The target was a GNAT family N-acetyltransferase from Actinomycetes, possibly one domain of it: MSLPDLPATFRQPEPSDRPWWWRLVDVLGVEVAVSAEYADQRFASQGDAESWVGEVWRELADQGVDSVTLFEHDREVYGPMSLRA

The starting binder was an antibody Fv with heavy and light variable domains: VH: QVQLVESGGGVVRPGRSLRLSCAASGFTLSSYSINWVRQAPGKGLEWVAYIFGILEFRYYRDSVKGRFTISRDDSKNTLYLQMNSLRTEDTAVYYCARQNIGSYRSPYYFYGMDVWGLGTTVTVSS VL: DIVMTQSPLSLSVTPGEPASISCRSSQSVQDSDGINYLDWYLQKPGHSPQLLIYLGSNRYSGVPDRFSGSGSGTEYTLKISRVEAEDVGVYYCMQSLKTPYTFGQGTKLEIK

A model of the two together, with the target as the first chain:
Amino acid sequence: MSLPDLPATFRQPEPSDRPWWWRLVDVLGVEVAVSAEYADQRFASQGDAESWVGEVWRELADQGVDSVTLFEHDREVYGPMSLRA
Amino acid sequence: QVQLVESGGGVVRPGRSLRLSCAASGFTLSSYSINWVRQAPGKGLEWVAYIFGILEFRYYRDSVKGRFTISRDDSKNTLYLQMNSLRTEDTAVYYCARQNIGSYRSPYYFYGMDVWGLGTTVTVSS
Amino acid sequence: DIVMTQSPLSLSVTPGEPASISCRSSQSVQDSDGINYLDWYLQKPGHSPQLLIYLGSNRYSGVPDRFSGSGSGTEYTLKISRVEAEDVGVYYCMQSLKTPYTFGQGTKLEIK
Repeated sequence: MSLPDLPATFRQPEPSDRPWWWRLVDVLGVEVAVSAEYADQRFASQGDAESWVGEVWRELADQGVDSVTLFEHDREVYGPMSLRA
Repeated sequence: QVQLVESGGGVVRPGRSLRLSCAASGFTLSSYSINWVRQAPGKGLEWVAYIFGILEFRYYRDSVKGRFTISRDDSKNTLYLQMNSLRTEDTAVYYCARQNIGSYRSPYYFYGMDVWGLGTTVTVSS
Repeated sequence: DIVMTQSPLSLSVTPGEPASISCRSSQSVQDSDGINYLDWYLQKPGHSPQLLIYLGSNRYSGVPDRFSGSGSGTEYTLKISRVEAEDVGVYYCMQSLKTPYTFGQGTKLEIK
């Protein structure tokens, strides 16, 4: 998701410029291979990452994801956090 | 009609605990990010922590991590800040503030902390 | 942590005159899609803070159009085109690009 400024000068960034992502693990702590729609998601901002997982957490849980950990590049920001809501 | 009301402040000695409450009316807490922001006497604003969304994501500033805990009681539409091992530098007015979570899948919405309580005062002194 | 530095720390302004407040960040608060995660808040004497500007340049509902925000990357400005008596208080910038969120030190605006 992207919120434009009032100026119309924005450009789509390169995919490699999206440093935020979630590590998705099962109950054993092993990374889960999820379907293509949810795989390898990268986000421009922390808020986008948080909004995304808040919207799709049930679908992730249905595919075996038990908990998620937020990263900025290789920095662990917080987690693991349970998807058992 | 939309309102946040903090309570639970008081005067305590260092090392003691307090629990602050933030009661919401006119909206559902789990639909927003709710932040705690504090202001020491004569000083500026300092962000403390938030609780985010239905999954209750939490993040705490380093100086309070391990000592402060946010919890939420959705049946009472009330947020709590449990403050343990209080220090004199925790002395401040504590505000809770609502921030729009936004939607990754939907068009634009506003951001920012748009609803603030009136604050509750915590004084930690020996 | 991203350090937010405001200047000036205080302003004394004749009513009807413009005012400008600068906010600089220790690293960019603009995300990779070009969105500026920079808000401006006003705290009037004896009151809680109130939102003025979000995401760099968007006026919050009910905020007079004499307030405007601009900037990108590491440099942001709040401008008041014609200061009124009700504008007195302390102005804060805040970044919400990433946790921990951080405020500037505040800029106190007074009427001459």

The site centred on a largely helical stretch of the target, from F43 to W57, that included the acidic D48, E50 and E55. Heavy CDR-H2 lay against target E50 and a hydrophobic patch, CDR-H3 met target E55, and the light chain covered target A44 to Q46. Numbering runs sequentially along each chain, not by an antibody scheme.

Nothing was measured; all structures and effects on binding were predicted by a model.

## Design 1: heavy F57M

Heavy F57, in CDR-H2, rested against target W22, E50, V53, Y78 and M81. F57M was worth a look, because it improved predicted binding over the starting antibody.

Methionine kept the same partners, and nearby heavy L55 gained contact with target V53 and M81. A flexible hydrophobic chain probably let the loop settle more closely than the rigid ring had. This design became the current lead.

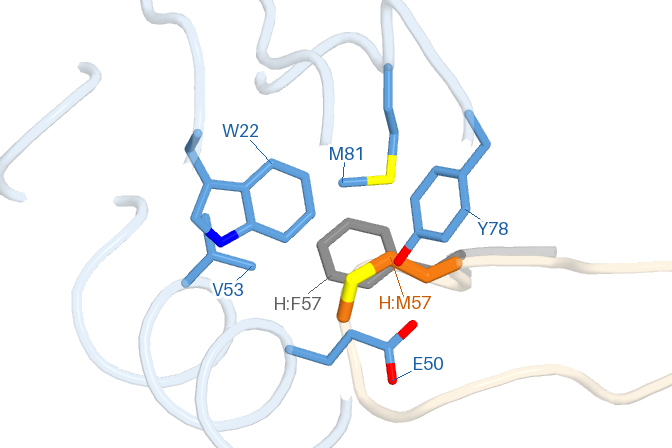
Heavy F57M beside target W22, E50, V53, Y78 and M81, with the old side chain gray, the new one orange and the target blue. Dashes in these pictures mark polar contacts in a single prediction; some don't hold up in repeat predictions, and the text doesn't count them.

## Design 2: light D31E

Light D31, in CDR-L1, touched target A44 and lay near the similarly charged target D48. For D31E, the model reported greatly impaired binding relative to the current lead.

Glutamate still touched target A44, and light L97 gained a backbone hydrogen bond to target Q46, but light D33 lost its salt bridge to target R18. The longer side chain may have disturbed that neighbouring pair.

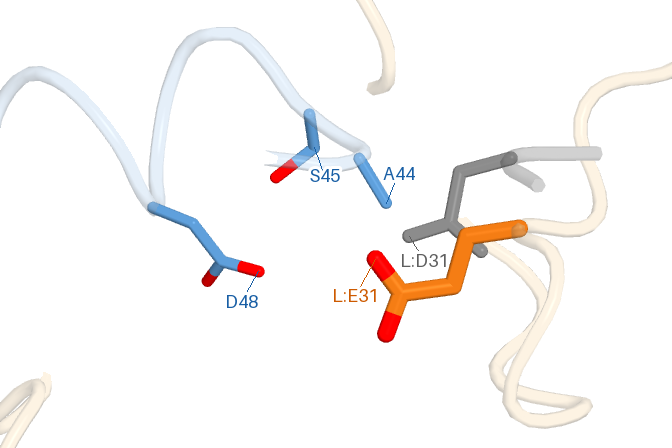
Light D31E with target A44, S45 and D48.

## Design 3: heavy Y104W, light L97H and T99H

Heavy Y104 lay against target F43, S51 and W52, its backbone hydrogen-bonded to target E55. Light L97 grazed the site, and light T99 hydrogen-bonded to target Q46. After the three mutations, predicted affinity was far lower.

The model could not place the antibody reliably. Larger rings may have crowded the interface, but no single mutation could be blamed.

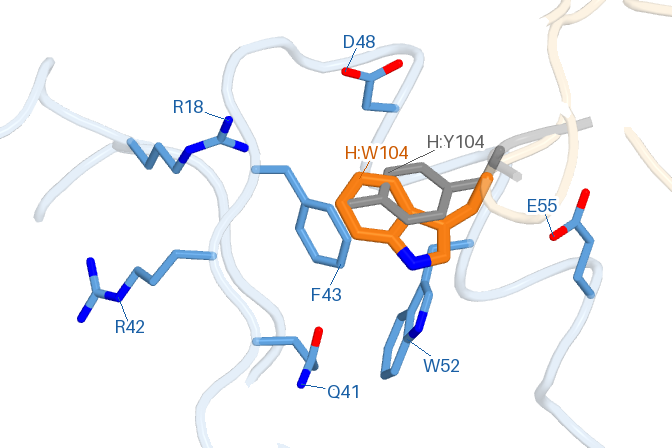
Heavy Y104W overlaid on the current lead's pose, near target F43, D48, W52 and E55.

## Design 4: heavy F52G and G102Y, light S96N

Heavy F52 pressed against target E50, heavy G102 skimmed target S51 and E55, and light S96 had no consistent partner. Under these mutations, computed affinity moved sharply downward.

No dependable pose emerged. Losing a ring at one position and forcing one into a glycine's space were both plausible causes.

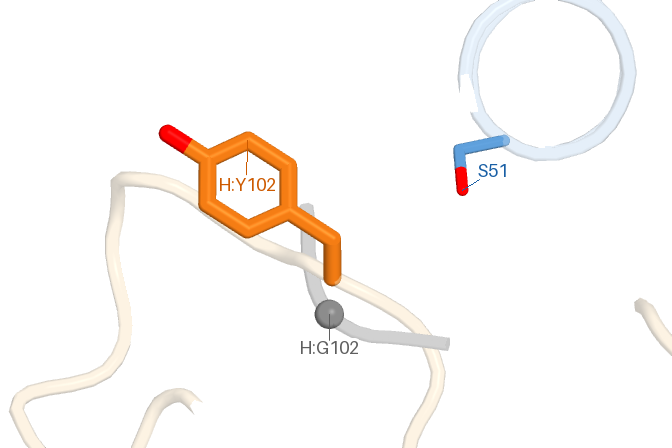
Heavy G102Y overlaid on the current lead's pose, beside target S51.

## Design 5: light T99V

Light T99, in CDR-L3, held target Q46 through packing and through backbone and side-chain hydrogen bonds. T99V deserved a look, because it impaired predicted binding.

Valine preserved the packing and the backbone bond but lost the side-chain bond. Since it resembles threonine in shape, the missing hydroxyl was the likely cost.

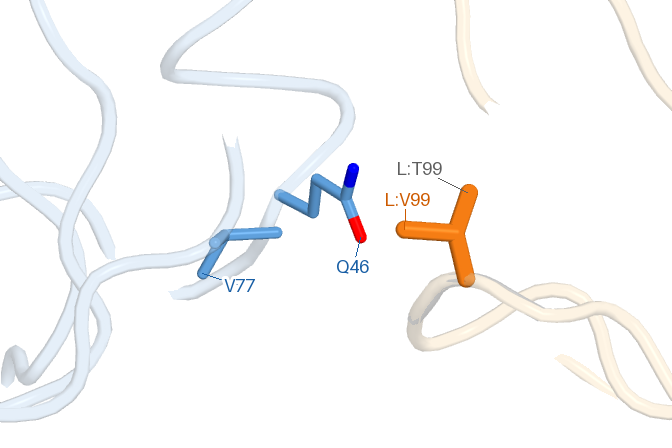
Light T99V near target Q46 and V77, with the old binder overlaid on the new pose.

## Design 6: heavy G53R

Heavy G53, in CDR-H2, made no lasting contact with the target. The model's result for G53R was impaired binding.

Arginine formed a salt bridge with target E55. Heavy R58 and Y59 also gained hydrogen bonds, while heavy Y50 lost one to target Q46. These contacts did not explain the decline; perhaps the loop needed glycine's backbone freedom.

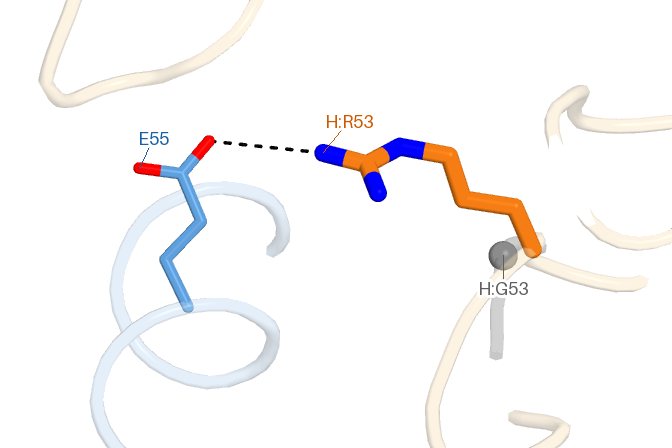
Heavy G53R near target E55, with the old binder overlaid on the new pose.

## Design 7: heavy F52G

This mutation alone removed the CDR-H2 ring that lay against target E50. After F52G, modelled affinity was much lower.

The complex had no reliable arrangement. The ring probably supported the loop or covered the carbon stem of the glutamate, and its removal could have sufficed to explain design 4.

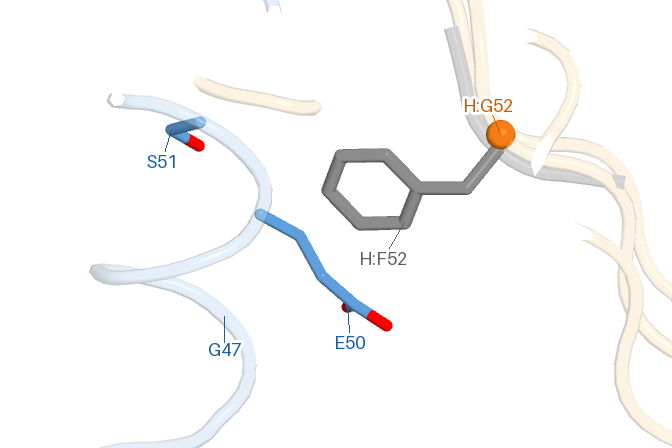
Heavy F52G overlaid on the current lead's pose, with target G47, E50 and S51.

## Design 8: heavy F52G, Y59M and G102D

Heavy F52 contacted target E50, heavy Y59 leaned on target V77 and Y78, and heavy G102 brushed target S51 and E55. Under this combination, predicted affinity fell steeply.

Again the pose was uncertain. The two additional mutations did not rescue F52G, and their own effects could not be separated.

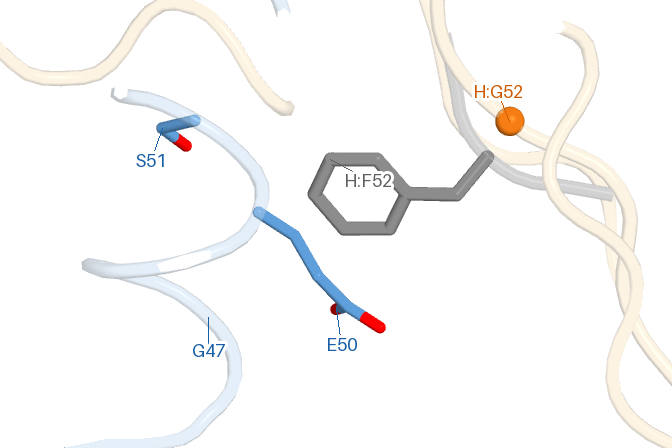
Heavy F52G from this combination, overlaid on the current lead's pose near target G47, E50 and S51.

## Design 9: heavy F52T

Here a small, branched, polar side chain replaced the ring against target E50. F52T merited attention, because it severely impaired predicted binding.

The model found no trustworthy pose. Since threonine fared like glycine, the loss of aromatic bulk seemed a better explanation than added flexibility.

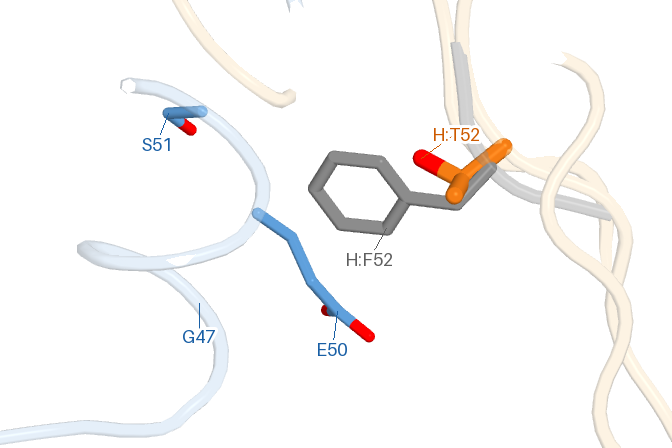
Heavy F52T overlaid on the current lead's pose, with target G47, E50 and S51.

## Design 10: heavy P107R and Y108H, light S32G

Heavy P107 and Y108, in CDR-H3, had no regular target partners. Light S32 touched target S16 and D17, hydrogen-bonding to the latter's backbone. For these mutations, the model returned improved binding.

Neither new heavy residue engaged the target, and light G32 only grazed target D17 and A44. Heavy R58 and Y59 gained hydrogen bonds to target Y78 and E50 respectively, while heavy Y50 lost its bond to target Q46 and heavy L55 left target L83. Similar shifts had accompanied a decline in design 6, so the reason for the gain remained unclear. All three mutations joined the current lead.

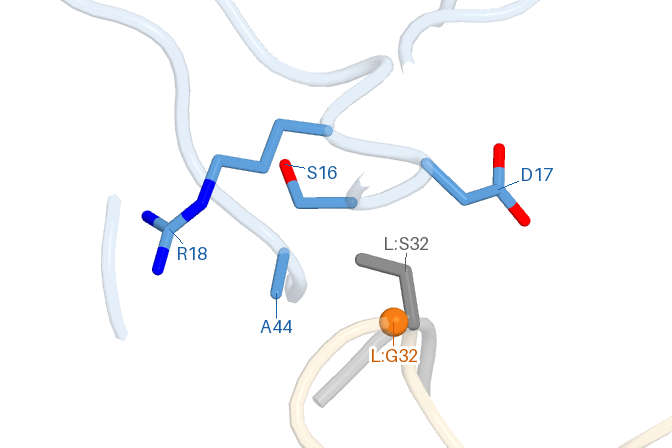
Light S32G with target S16, D17, R18 and A44.

## Design 11: heavy Y109L, F110P and Y111A

In CDR-H3, heavy Y109 and F110 just reached target D48 and G47 respectively, while heavy Y111 had no persistent contact. After all three rings were replaced, predicted affinity was higher.

None of the new residues held on to the target. The benefit may have come from loop shape, although the contacts could not establish that. The set was carried into the current lead.

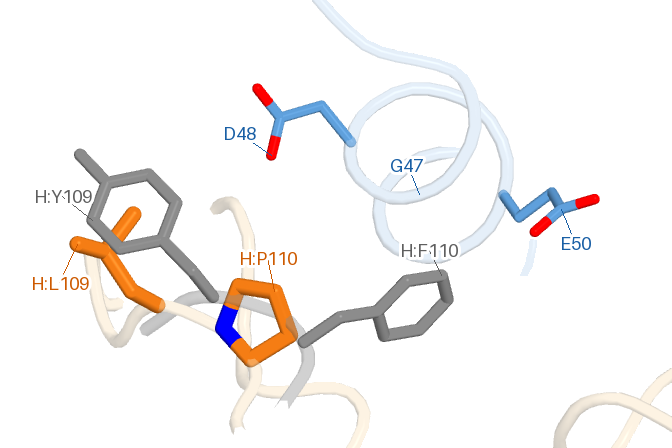
Heavy Y109L and F110P with target G47, D48 and E50.

## Design 12: heavy Y59V, R105K and R107W

Heavy R105 formed a salt bridge with target E37, lay against target E55 and V56, and bonded to E55 through its own backbone. Heavy Y59 now only brushed target V77 and Y78, and heavy R107 had no firm contact. Under the three mutations, computed affinity dropped sharply.

Heavy V59 met target Y78 and heavy W107 met target D48, but heavy K105 disengaged. Heavy S103 also lost its bond to target E55, and heavy Y104 left target F43. Losing the arginine's network was a plausible cause, though R105K was never tested alone.

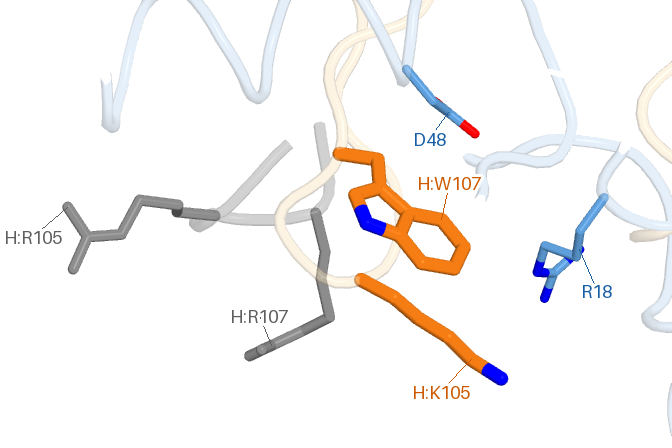
Heavy R105K and R107W near target R18 and D48, with the old binder overlaid on the new pose.

## Design 13: heavy F52T, light D33L and K98N

Heavy F52 covered target E50 and S51. Light D33 made a salt bridge with target R18, and light K98 made one with target E72 while resting on target W20. The combination was worth examining, because it greatly impaired predicted binding.

Both bridges disappeared. Light L33 still touched target A44, but heavy T52 and light N98 made only marginal contact. F52T had already been damaging alone, so the cost of losing the bridges was uncertain.

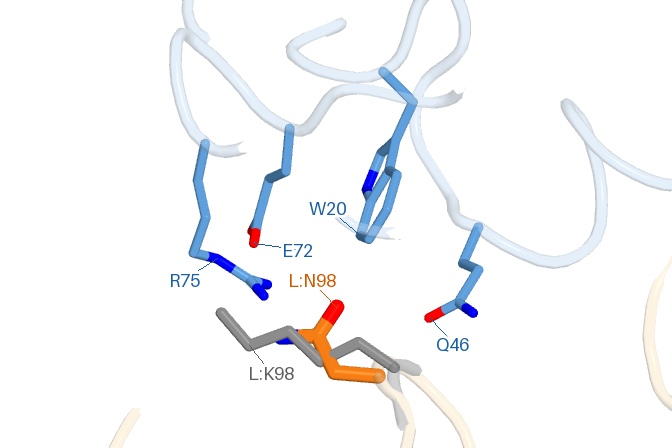
Light K98N with target W20, Q46, E72 and R75.

## Design 14: heavy R58K

Heavy R58, in CDR-H2, made glancing contact with target Y78. For R58K, the model showed essentially unaltered binding.

Lysine kept both the charge and the faint contact, suggesting that this peripheral position did not depend on arginine's shape. The current lead retained arginine.

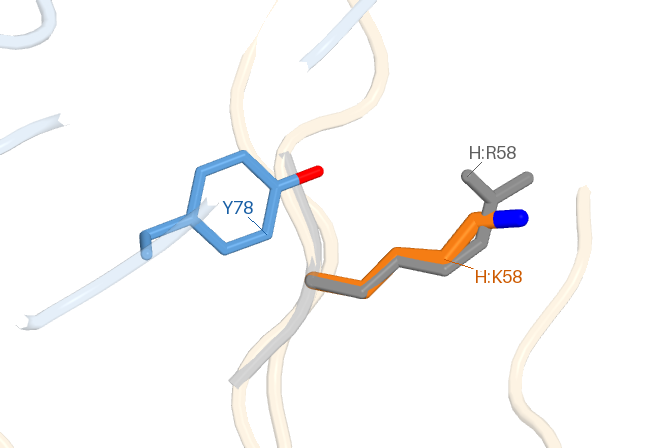
Heavy R58K beside target Y78.

## Design 15: heavy R58Y, light G32M and T99S

Heavy R58 skimmed target Y78, light G32 grazed target D17 and A44, and light T99 held target Q46. After these mutations, expected affinity was lower.

Heavy Y58 remained peripheral. Light M32 reached target P13, D17, R18 and A44, while light D33 lost contact with A44. Light S99 kept its hydrogen bonds to target Q46 but lost the packing. Crowding in CDR-L1 or the missing threonine methyl may have outweighed the added contacts.

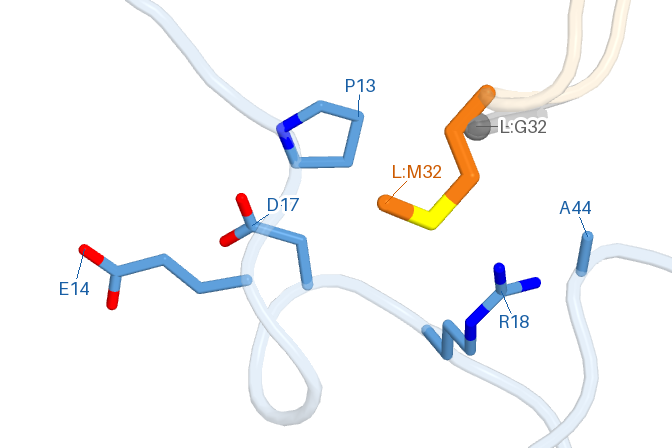
Light G32M with target P13, E14, D17, R18 and A44.

## The final design and its target

Design 11 was the best overall, with far better predicted binding than the start: VH: QVQLVESGGGVVRPGRSLRLSCAASGFTLSSYSINWVRQAPGKGLEWVAYIFGILEMRYYRDSVKGRFTISRDDSKNTLYLQMNSLRTEDTAVYYCARQNIGSYRSRHLPAGMDVWGLGTTVTVSS VL: DIVMTQSPLSLSVTPGEPASISCRSSQSVQDGDGINYLDWYLQKPGHSPQLLIYLGSNRYSGVPDRFSGSGSGTEYTLKISRVEAEDVGVYYCMQSLKTPYTFGQGTKLEIK

It carried heavy F57M, P107R, Y108H, Y109L, F110P and Y111A, together with light S32G.

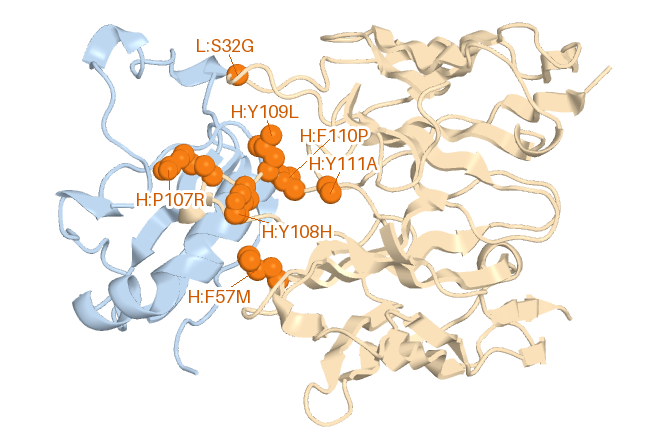
The final complex, with the target pale blue, the binder pale orange and the changed side chains as orange spheres.

In CDR-H2, the predictions favored phenylalanine at heavy 52 against target E50, glycine at heavy 53, and hydrophobic heavy L55 and M57 over the patch around target V53 and M81. In CDR-H3, they favored keeping heavy S103, Y104 and R105 around target E55, with the tyrosine against target W52 and the arginine paired with target E37. Heavy 107 to 111 offered room for change, although the gains there came only in groups.

On the light chain, the predictions favored the short acidic D31 and a threonine at 99, which supplied both a hydroxyl and packing for target Q46. The best model also kept light Y37 bonded to target S45, and the salt bridges from light D33 and K98 to target R18 and E72. The predictions argued against shrinking heavy F52, putting arginine at heavy 53, lengthening light D31 or removing the hydroxyl of light T99.